The target is the CYTH domain of inorganic triphosphatase from Escherichia coli: AQEIELKFIVNHSAVEALRDHLNTLGGEHHDPVQLLNIYYETPDNWLRGHDMGLRIRGENGRYEMTMKVAGRVTGGLHQRPEYNVALSEPTLDLAQLPTEVWPNGELPADLASRVQPLFSTDFYREKWLVAVDGSQIEIALDQGEVKAGEFAEPICELELELLSGDTRAVLKLANQLVSQTGLRQGSLSKAARGYHLAQGN

The starting design is a 78-residue minibinder: MKIYIEIGFDFVTIEIKDYELEHTMPKEEFVRAVRDGEWREVQINRLVEKGRNEHGLSDEQLSAIAFLLREFLQLYGE

Computed backbone of the complex, before any changes:
């Protein structure tokens, strides 16, 4: 199956006009929901060194820890197992992960004391579910920030995802939004965003 | 096959999620690839060669990538 997701980095000044247009599309609207993601690592990159990724995701006061582990690569295809644990608060509890996630079959004794937040995202996601030529598309507008230590960068993004139907509908909607809302014609400081994006390549 | 495309202010990133194969280009080059068939093939070939050389993808996998990306770029420009 073919899936295409389109993501636009949105000029903050265009957000109100974009939201006004999206509200006219006649689809199902969902009020903004706060999404928190905290990604963890050790100072010596122990997790990355074992091809592991650790995060806590928060939504509506519910939290989930996710451990993504080294998977299988067959013919270039990556298959990475994920282990999810529900949490009552946004605090890691590594002991709740099954022992099979750990490289030597056991949680290293000092790991919990060494992991610390590497970066986090904290944003509100507002959604619209719309129909275009018989296809169903989810539109998500994300506004918030990315933080890493003392560094912070705004998040202002629009995502289009096909839920059912034809990928051409996603492209049609994208072109319509661009032409009607000026989505591509931001007046934001392109130098600042371009500088950060070029360094992140 | 899962294709992710991020369109920023100055750069566009195309990623084939299944293979963790990624290519970032200046937005001007993306716009040119949308409008100009010769440049489109240049950008497609860059991603294909990266897939072959850095990810060990088969000719069949690379052909599928090229076909999907070409179709996307043509449709996006309509």
């Amino acid at each position: 199956a073919q899936e295409i997701e389109l993501k636009f980095i949105v000029n903050h000044s265009a957000v109100e006009a974009l939201r006004d247009h999206l509200n006219t599309l006649g689809g199902e609207h969902h009020d903004p929901v706060q999404l928190l993601n905290i990604y963890y690592e050790t100072p010596d990159n122990w997790l990355r060194g074992h091809d592991m990724g650790l995060r806590i995701r928060g939504e509506n006061g519910r939290y989930e820890m996710t451990m993504k582990v080294a998977g299988r690569v067959t013919g270039g295809l990556h298959q990475r197992p994920e282990y999810n644990v529900a949490l009552s608060e946004p605090t890691l509890d590594l002991a709740q992960l099954p022992t099979e996630v750990w490289p030597n079959g056991e949680l290293p004794a000092d790991l919990a004391s060494r992991v610390q937040p590497l970066f986090s995202t904290d944003f509100y996601r507002e959604k619209w579910l719309v129909a275009v030529d018989g296809s169903q598309i989810e539109i998500a507008l994300d506004q918030g920030e990315v933080k890493a230590g003392e560094f912070a960068e705004p998040i202002c993004e629009l995502e289009l995802e096909l839920l059912s139907g034809d990928t051409r509908a996603v492209l049609k909607l994208a072109n319509q939004l661009v032409s009607q809302t000026g989505l591509r014609q931001g007046s934001l400081s392109k130098a600042a965003r371009g500088y950060h994006l070029a360094q992140g390549n | 096959m899962k294709i992710y495309i991020e369109i920023g202010f100055d750069f566009v990133t195309i990623e084939i999620k299944d293979y963790e194969l990624e290519h970032t280009m200046p937005k001007e080059e993306f716009v040119r690839a949308v409008r100009d068939g010769e440049w489109r093939e240049v950008q497609i070939n860059r991603l294909v060669e990266k897939g072959r050389n850095e990810h060990g993808l088969s000719d069949e996998q690379l052909s599928a990538i090229a076909f999907l990306l070409r179709e996307f770029l043509q449709l996006y420009g309509e």

The binder's first strand pairs, backbone to backbone, with the target's strand from Glu3 to Ile9. Its third helix lies against target Leu6, Arg168 and Leu171, while binder residues 18 to 20 meet the target around Leu77 and His78. All structures and binding effects here are computed, not measured.

Binder Leu68, in the third helix, rests against target Gln2. Is predicted binding better after Leu68Asn, or not?

Result: It's worse. Asn68 hydrogen-bonds to Gln2, but backbone bonds to target Ala1 and Lys7 disappear, suggesting looser strand pairing. The start remains the running best.

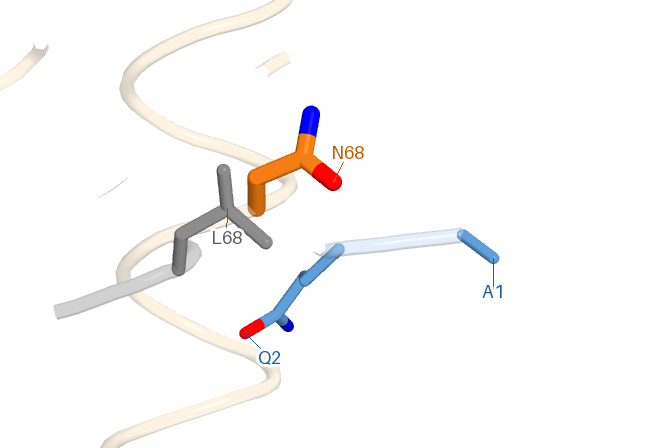
Leu68Asn near target Ala1 and Gln2, with the old side chain gray, the new one orange and target residues blue. In every panel, a dashed line is a polar contact in that particular model; the discussion ignores those that don't recur across predictions.

Binder Ile3 pairs its backbone with target Glu3 and Glu5. Does Ile3Asn strengthen or weaken the modelled complex?

Result: It weakens the modelled complex greatly, and no reliable placement emerges. Asparagine suits strands less well than isoleucine and may disrupt the pairing.

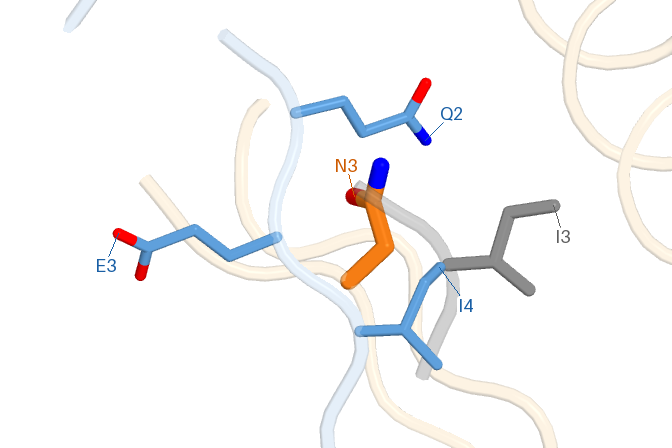
Ile3Asn beside target Gln2, Glu3 and Ile4.

Binder Lys27, in the first helix, has no lasting target contact, while Leu68 touches target Gln2. How does a variant with Lys27Tyr and Leu68Asn fare against the running best?

Result: It is predicted to fare better, and both substitutions carry forward. Since Leu68Asn alone is unfavorable, the credit probably belongs to Tyr27. The contacts don't explain why: Tyr27 finds no steady partner, and Asn68 only grazes Gln2.

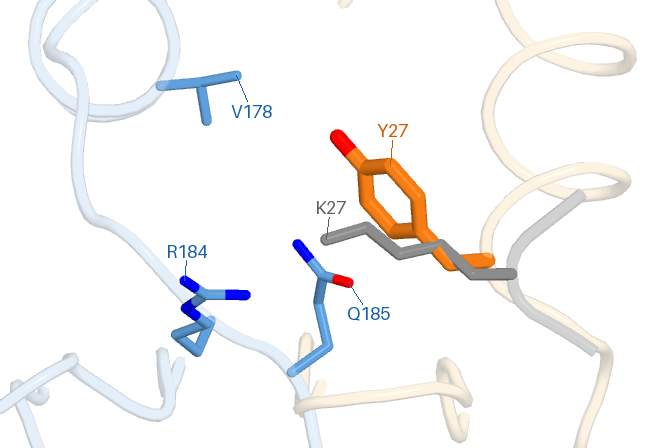
Lys27Tyr with target Val178, Arg184 and Gln185.

The binder's loop residue Gly8 brushes target Ile9 and Arg184, and its third-helix Phe72 lies against target Leu6 and Leu171. Would Gly8Thr with Phe72Thr change predicted binding?

Result: Yes, it is predicted to be far weaker, with no dependable docking. Threonine might crowd the loop or leave the leucines poorly covered; this step cannot separate the two.

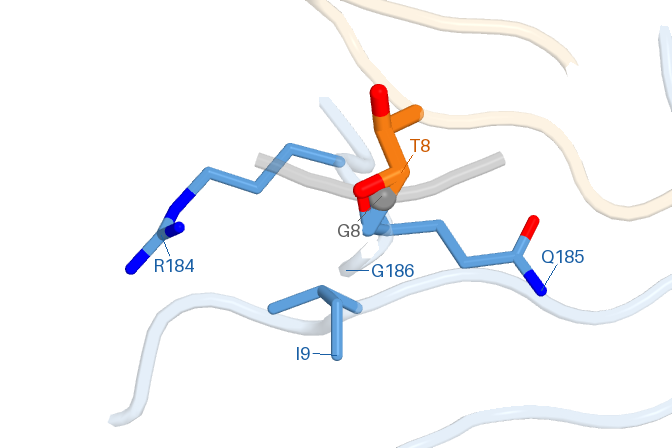
Gly8Thr with target Ile9, Arg184, Gln185 and Gly186.

Binder Phe72 therefore still covers target Leu6 and Leu171. What happens to predicted affinity when Phe72Leu is introduced?

Result: Predicted affinity rises, making this the running best. Leu72 contacts target Ile4 and Leu171, binder Tyr76 reaches target Leu6, and binder Tyr27 hydrogen-bonds to target Arg184. A smaller side chain that stays hydrophobic may let the helices settle closer.

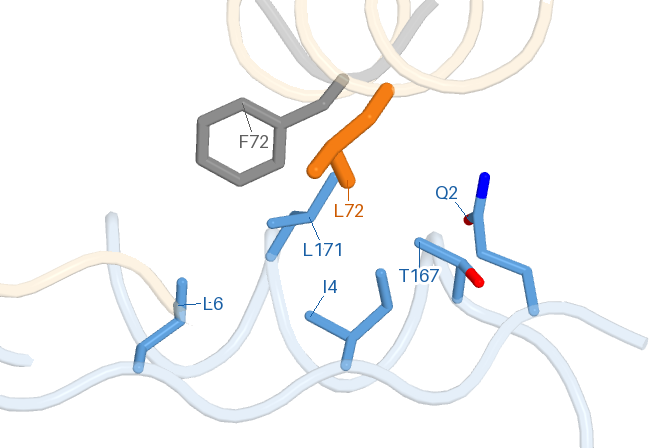
Phe72Leu among target Ile4, Leu6, Thr167 and Leu171.

Binder Ile5 pairs with target Glu5 and Lys7 and leans on Leu6, while binder Gly8 now makes a backbone hydrogen bond to target Arg184. Is predicted binding better after Ile5Leu with Gly8Leu, or not?

Result: It's far worse, and the binder's position becomes uncertain. The strand may miss isoleucine's branching near the backbone, or the loop may lack room for leucine.

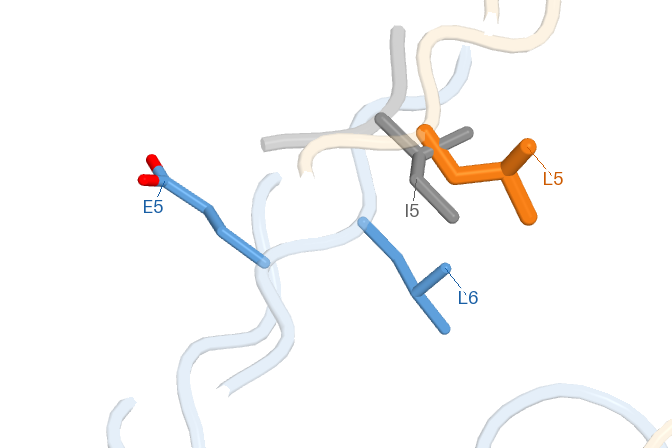
Ile5Leu beside target Glu5 and Leu6.

Lys2, in the binder's first strand, lies against target Glu3. Does Lys2Asn strengthen or weaken the modelled complex?

Result: It is predicted to weaken it. Asn2 still touches Glu3, but losing a positive charge near target Glu3 and Glu5 plausibly costs more than new hydrogen bonds elsewhere return.

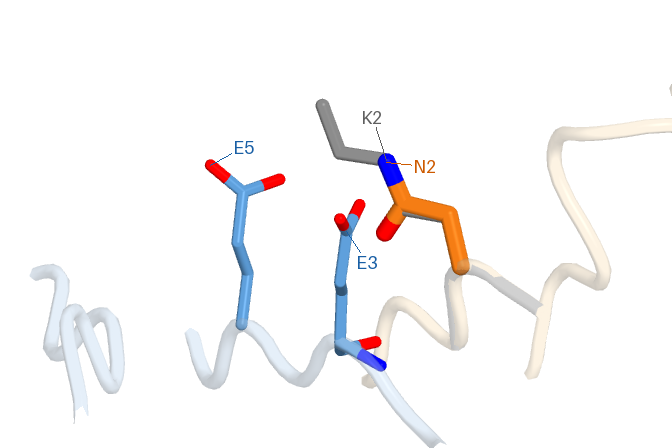
Lys2Asn near target Glu3 and Glu5.

The binder's strand residue Tyr4 spans target Glu5 and Lys7, hydrogen-bonding to the lysine, while its loop residue Asp18 skims target Gly76 to His78. How does Tyr4Trp with Asp18Trp compare with the running best?

Result: It is predicted to fare about equally, and neither substitution is kept. Trp4 retains the packing but loses the hydrogen bond, while Trp18 meets target Leu77 and pairs with the His78 backbone. Gains and losses may cancel.

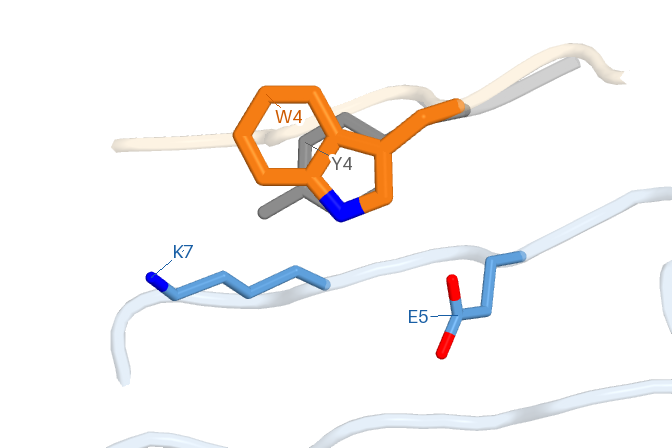
Tyr4Trp beside target Glu5 and Lys7.

Binder Phe9, in the loop after the first strand, nestles against target Ile9, Val10 and Asn11, with a backbone hydrogen bond to Arg184. Would Phe9Glu leave the binder holding on any differently?

Result: Yes, much more weakly, by prediction. Glu9 keeps the backbone bond and forms a salt bridge with target Arg193, but this apparently cannot replace the ring's lost packing.

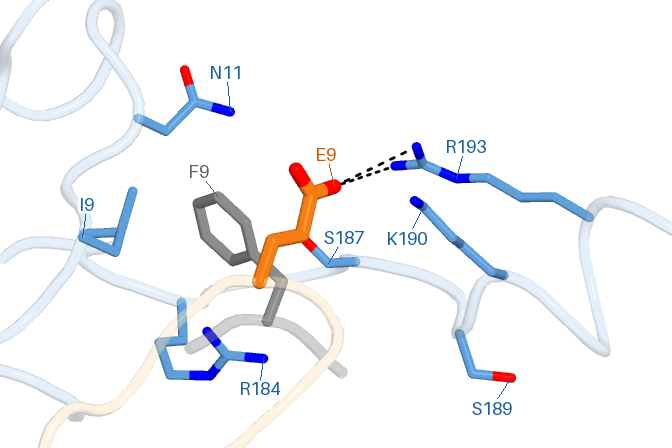
Phe9Glu among target Ile9, Asn11, Arg184 and Arg193.

Met1, at the tip of the binder's strand, makes backbone bonds with target Ala1 and Glu3. What happens to predicted affinity with Met1Thr?

Result: Predicted affinity holds steady, and Met1 stays. Thr1 keeps the bond to Glu3 but not to Ala1, suggesting that the strand's very end matters little.

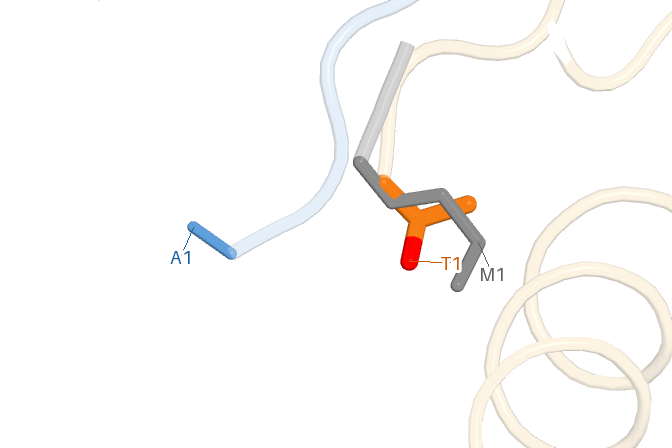
Met1Thr next to target Ala1.

Binder Ile5 sits in the paired strand against target Leu6, and binder Leu72 touches target Ile4 and Leu171. Is predicted binding better after Ile5Tyr with Leu72Trp, or not?

Result: It's much worse, with no trustworthy bound arrangement. Large rings probably overfill this hydrophobic patch, though either substitution could be responsible.

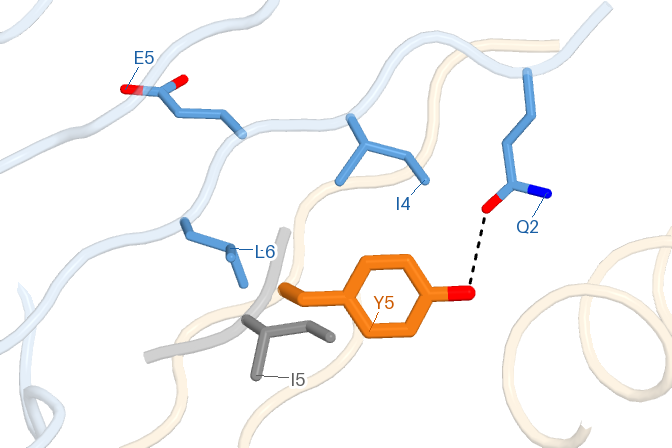
Ile5Tyr with target Gln2, Ile4, Glu5 and Leu6.

Tyr76, in the binder's third helix, contacts target Leu6 and Leu171 and makes a backbone hydrogen bond to Asn175. Does Tyr76Met strengthen or weaken the modelled complex?

Result: It does neither appreciably, so Tyr76 stays. Met76 keeps only the Leu171 contact; new packing by the binder's first helix against target Leu188 and Ala192 may compensate.

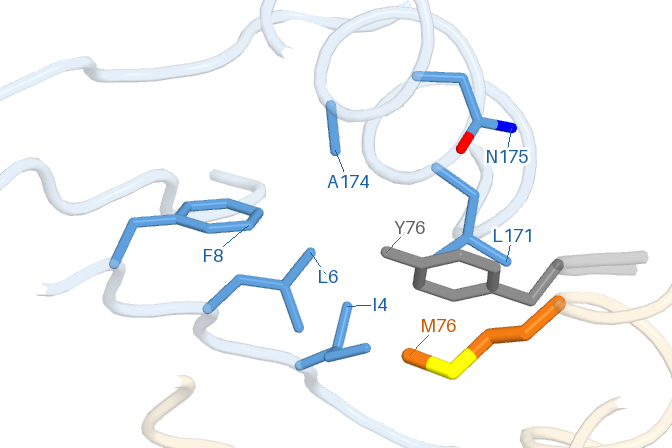
Tyr76Met among target Leu6, Phe8, Leu171 and Asn175.

Arg35, in the binder's first helix, has no regular partner on the target. How does the Arg35His variant fare against the running best?

Result: It is predicted to fare about the same and is not kept. Contacts shift elsewhere, but His35 also stays clear of the target, which likely explains the indifference.

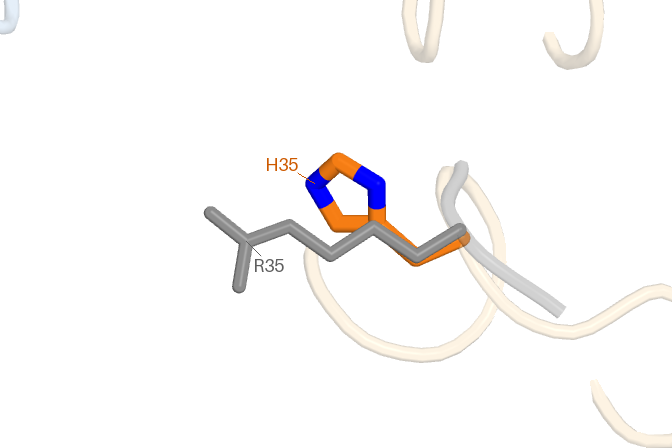
Arg35His, with no target residue close enough to draw.

Binder Ile3 pairs with target Glu3 and Glu5 and now also touches Ile4. Would Ile3Arg make the binder bind any differently?

Result: Yes, slightly more strongly in the prediction, and it becomes the running best. Arg3 preserves those contacts, lies along target Gln2, and hydrogen-bonds to target Thr167 and the Glu3 backbone. Unlike the short asparagine, arginine can probably pack with its stem while its tip reaches polar partners.

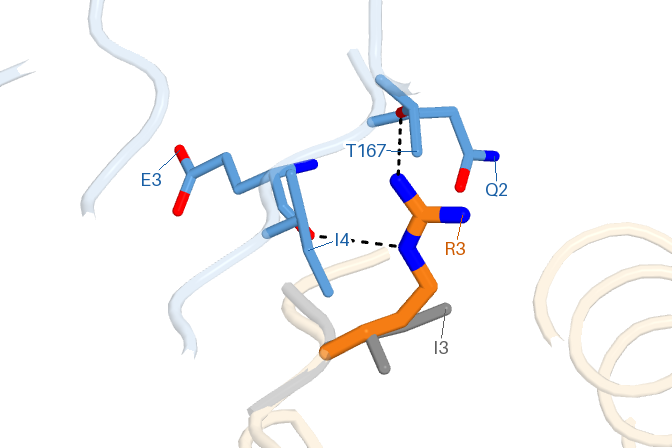
Ile3Arg with target Gln2, Glu3, Ile4 and Thr167.

Binder Ile5 rests on target Leu6, and the binder's terminal Glu78 forms a salt bridge with target Arg168. What happens to predicted affinity with Ile5Met and Glu78Met together?

Result: Predicted affinity falls sharply. Met5 keeps the strand pairing and the Leu6 contact, while Met78 trades the salt bridge for a backbone bond to target Asn175. Binder Arg3 and Leu72 both lose touch with target Ile4. The missing charge, disturbed packing or both could be at fault.

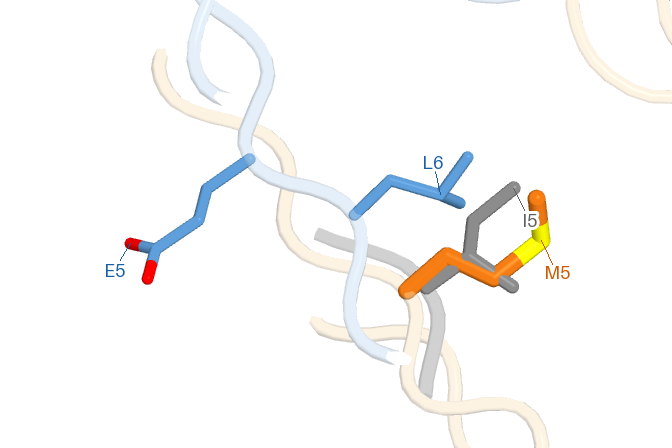
Ile5Met beside target Glu5 and Leu6.

The best design overall carries Ile3Arg, Lys27Tyr, Leu68Asn and Phe72Leu, and is predicted to bind far better than the start: MKRYIEIGFDFVTIEIKDYELEHTMPYEEFVRAVRDGEWREVQINRLVEKGRNEHGLSDEQLSAIAFNLRELLQLYGE

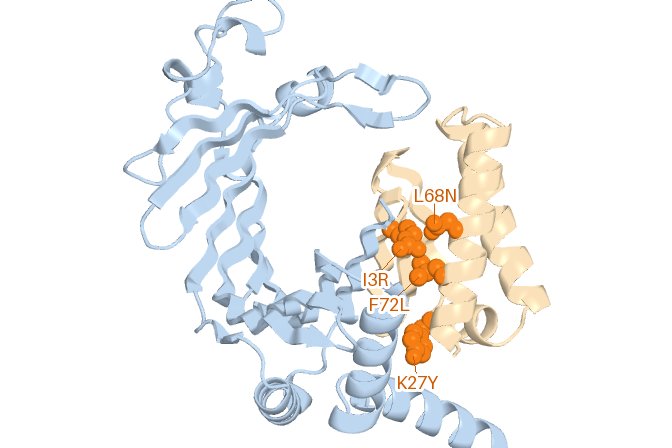
The final complex, with the target pale blue, the binder pale orange and side chains that differ from the start as orange spheres.

What, then, does this target want? The predictions favor a binder strand paired with target Glu3 to Ile9, supported by closely fitted hydrophobic packing. On the binder, they prefer lysine at position 2 and a side chain able to pack at 3, with arginine slightly ahead of isoleucine. They also favor phenylalanine at 9 against target Ile9 to Asn11, tyrosine at 27 near target Arg184, and leucine at 72 against target Ile4 and Leu171.

Binder Ile5, Gly8 and Glu78 are safest retained, although each is altered only alongside another substitution. Positions 1, 35 and 76 tolerate the replacements tried, as do 4 and 18 together, and Asn68 shows no benefit by itself. The predictions argue against asparagine at 2 or 3, against trading the ring at 9 for a negative charge and, less certainly, against a small polar or very bulky residue at 72.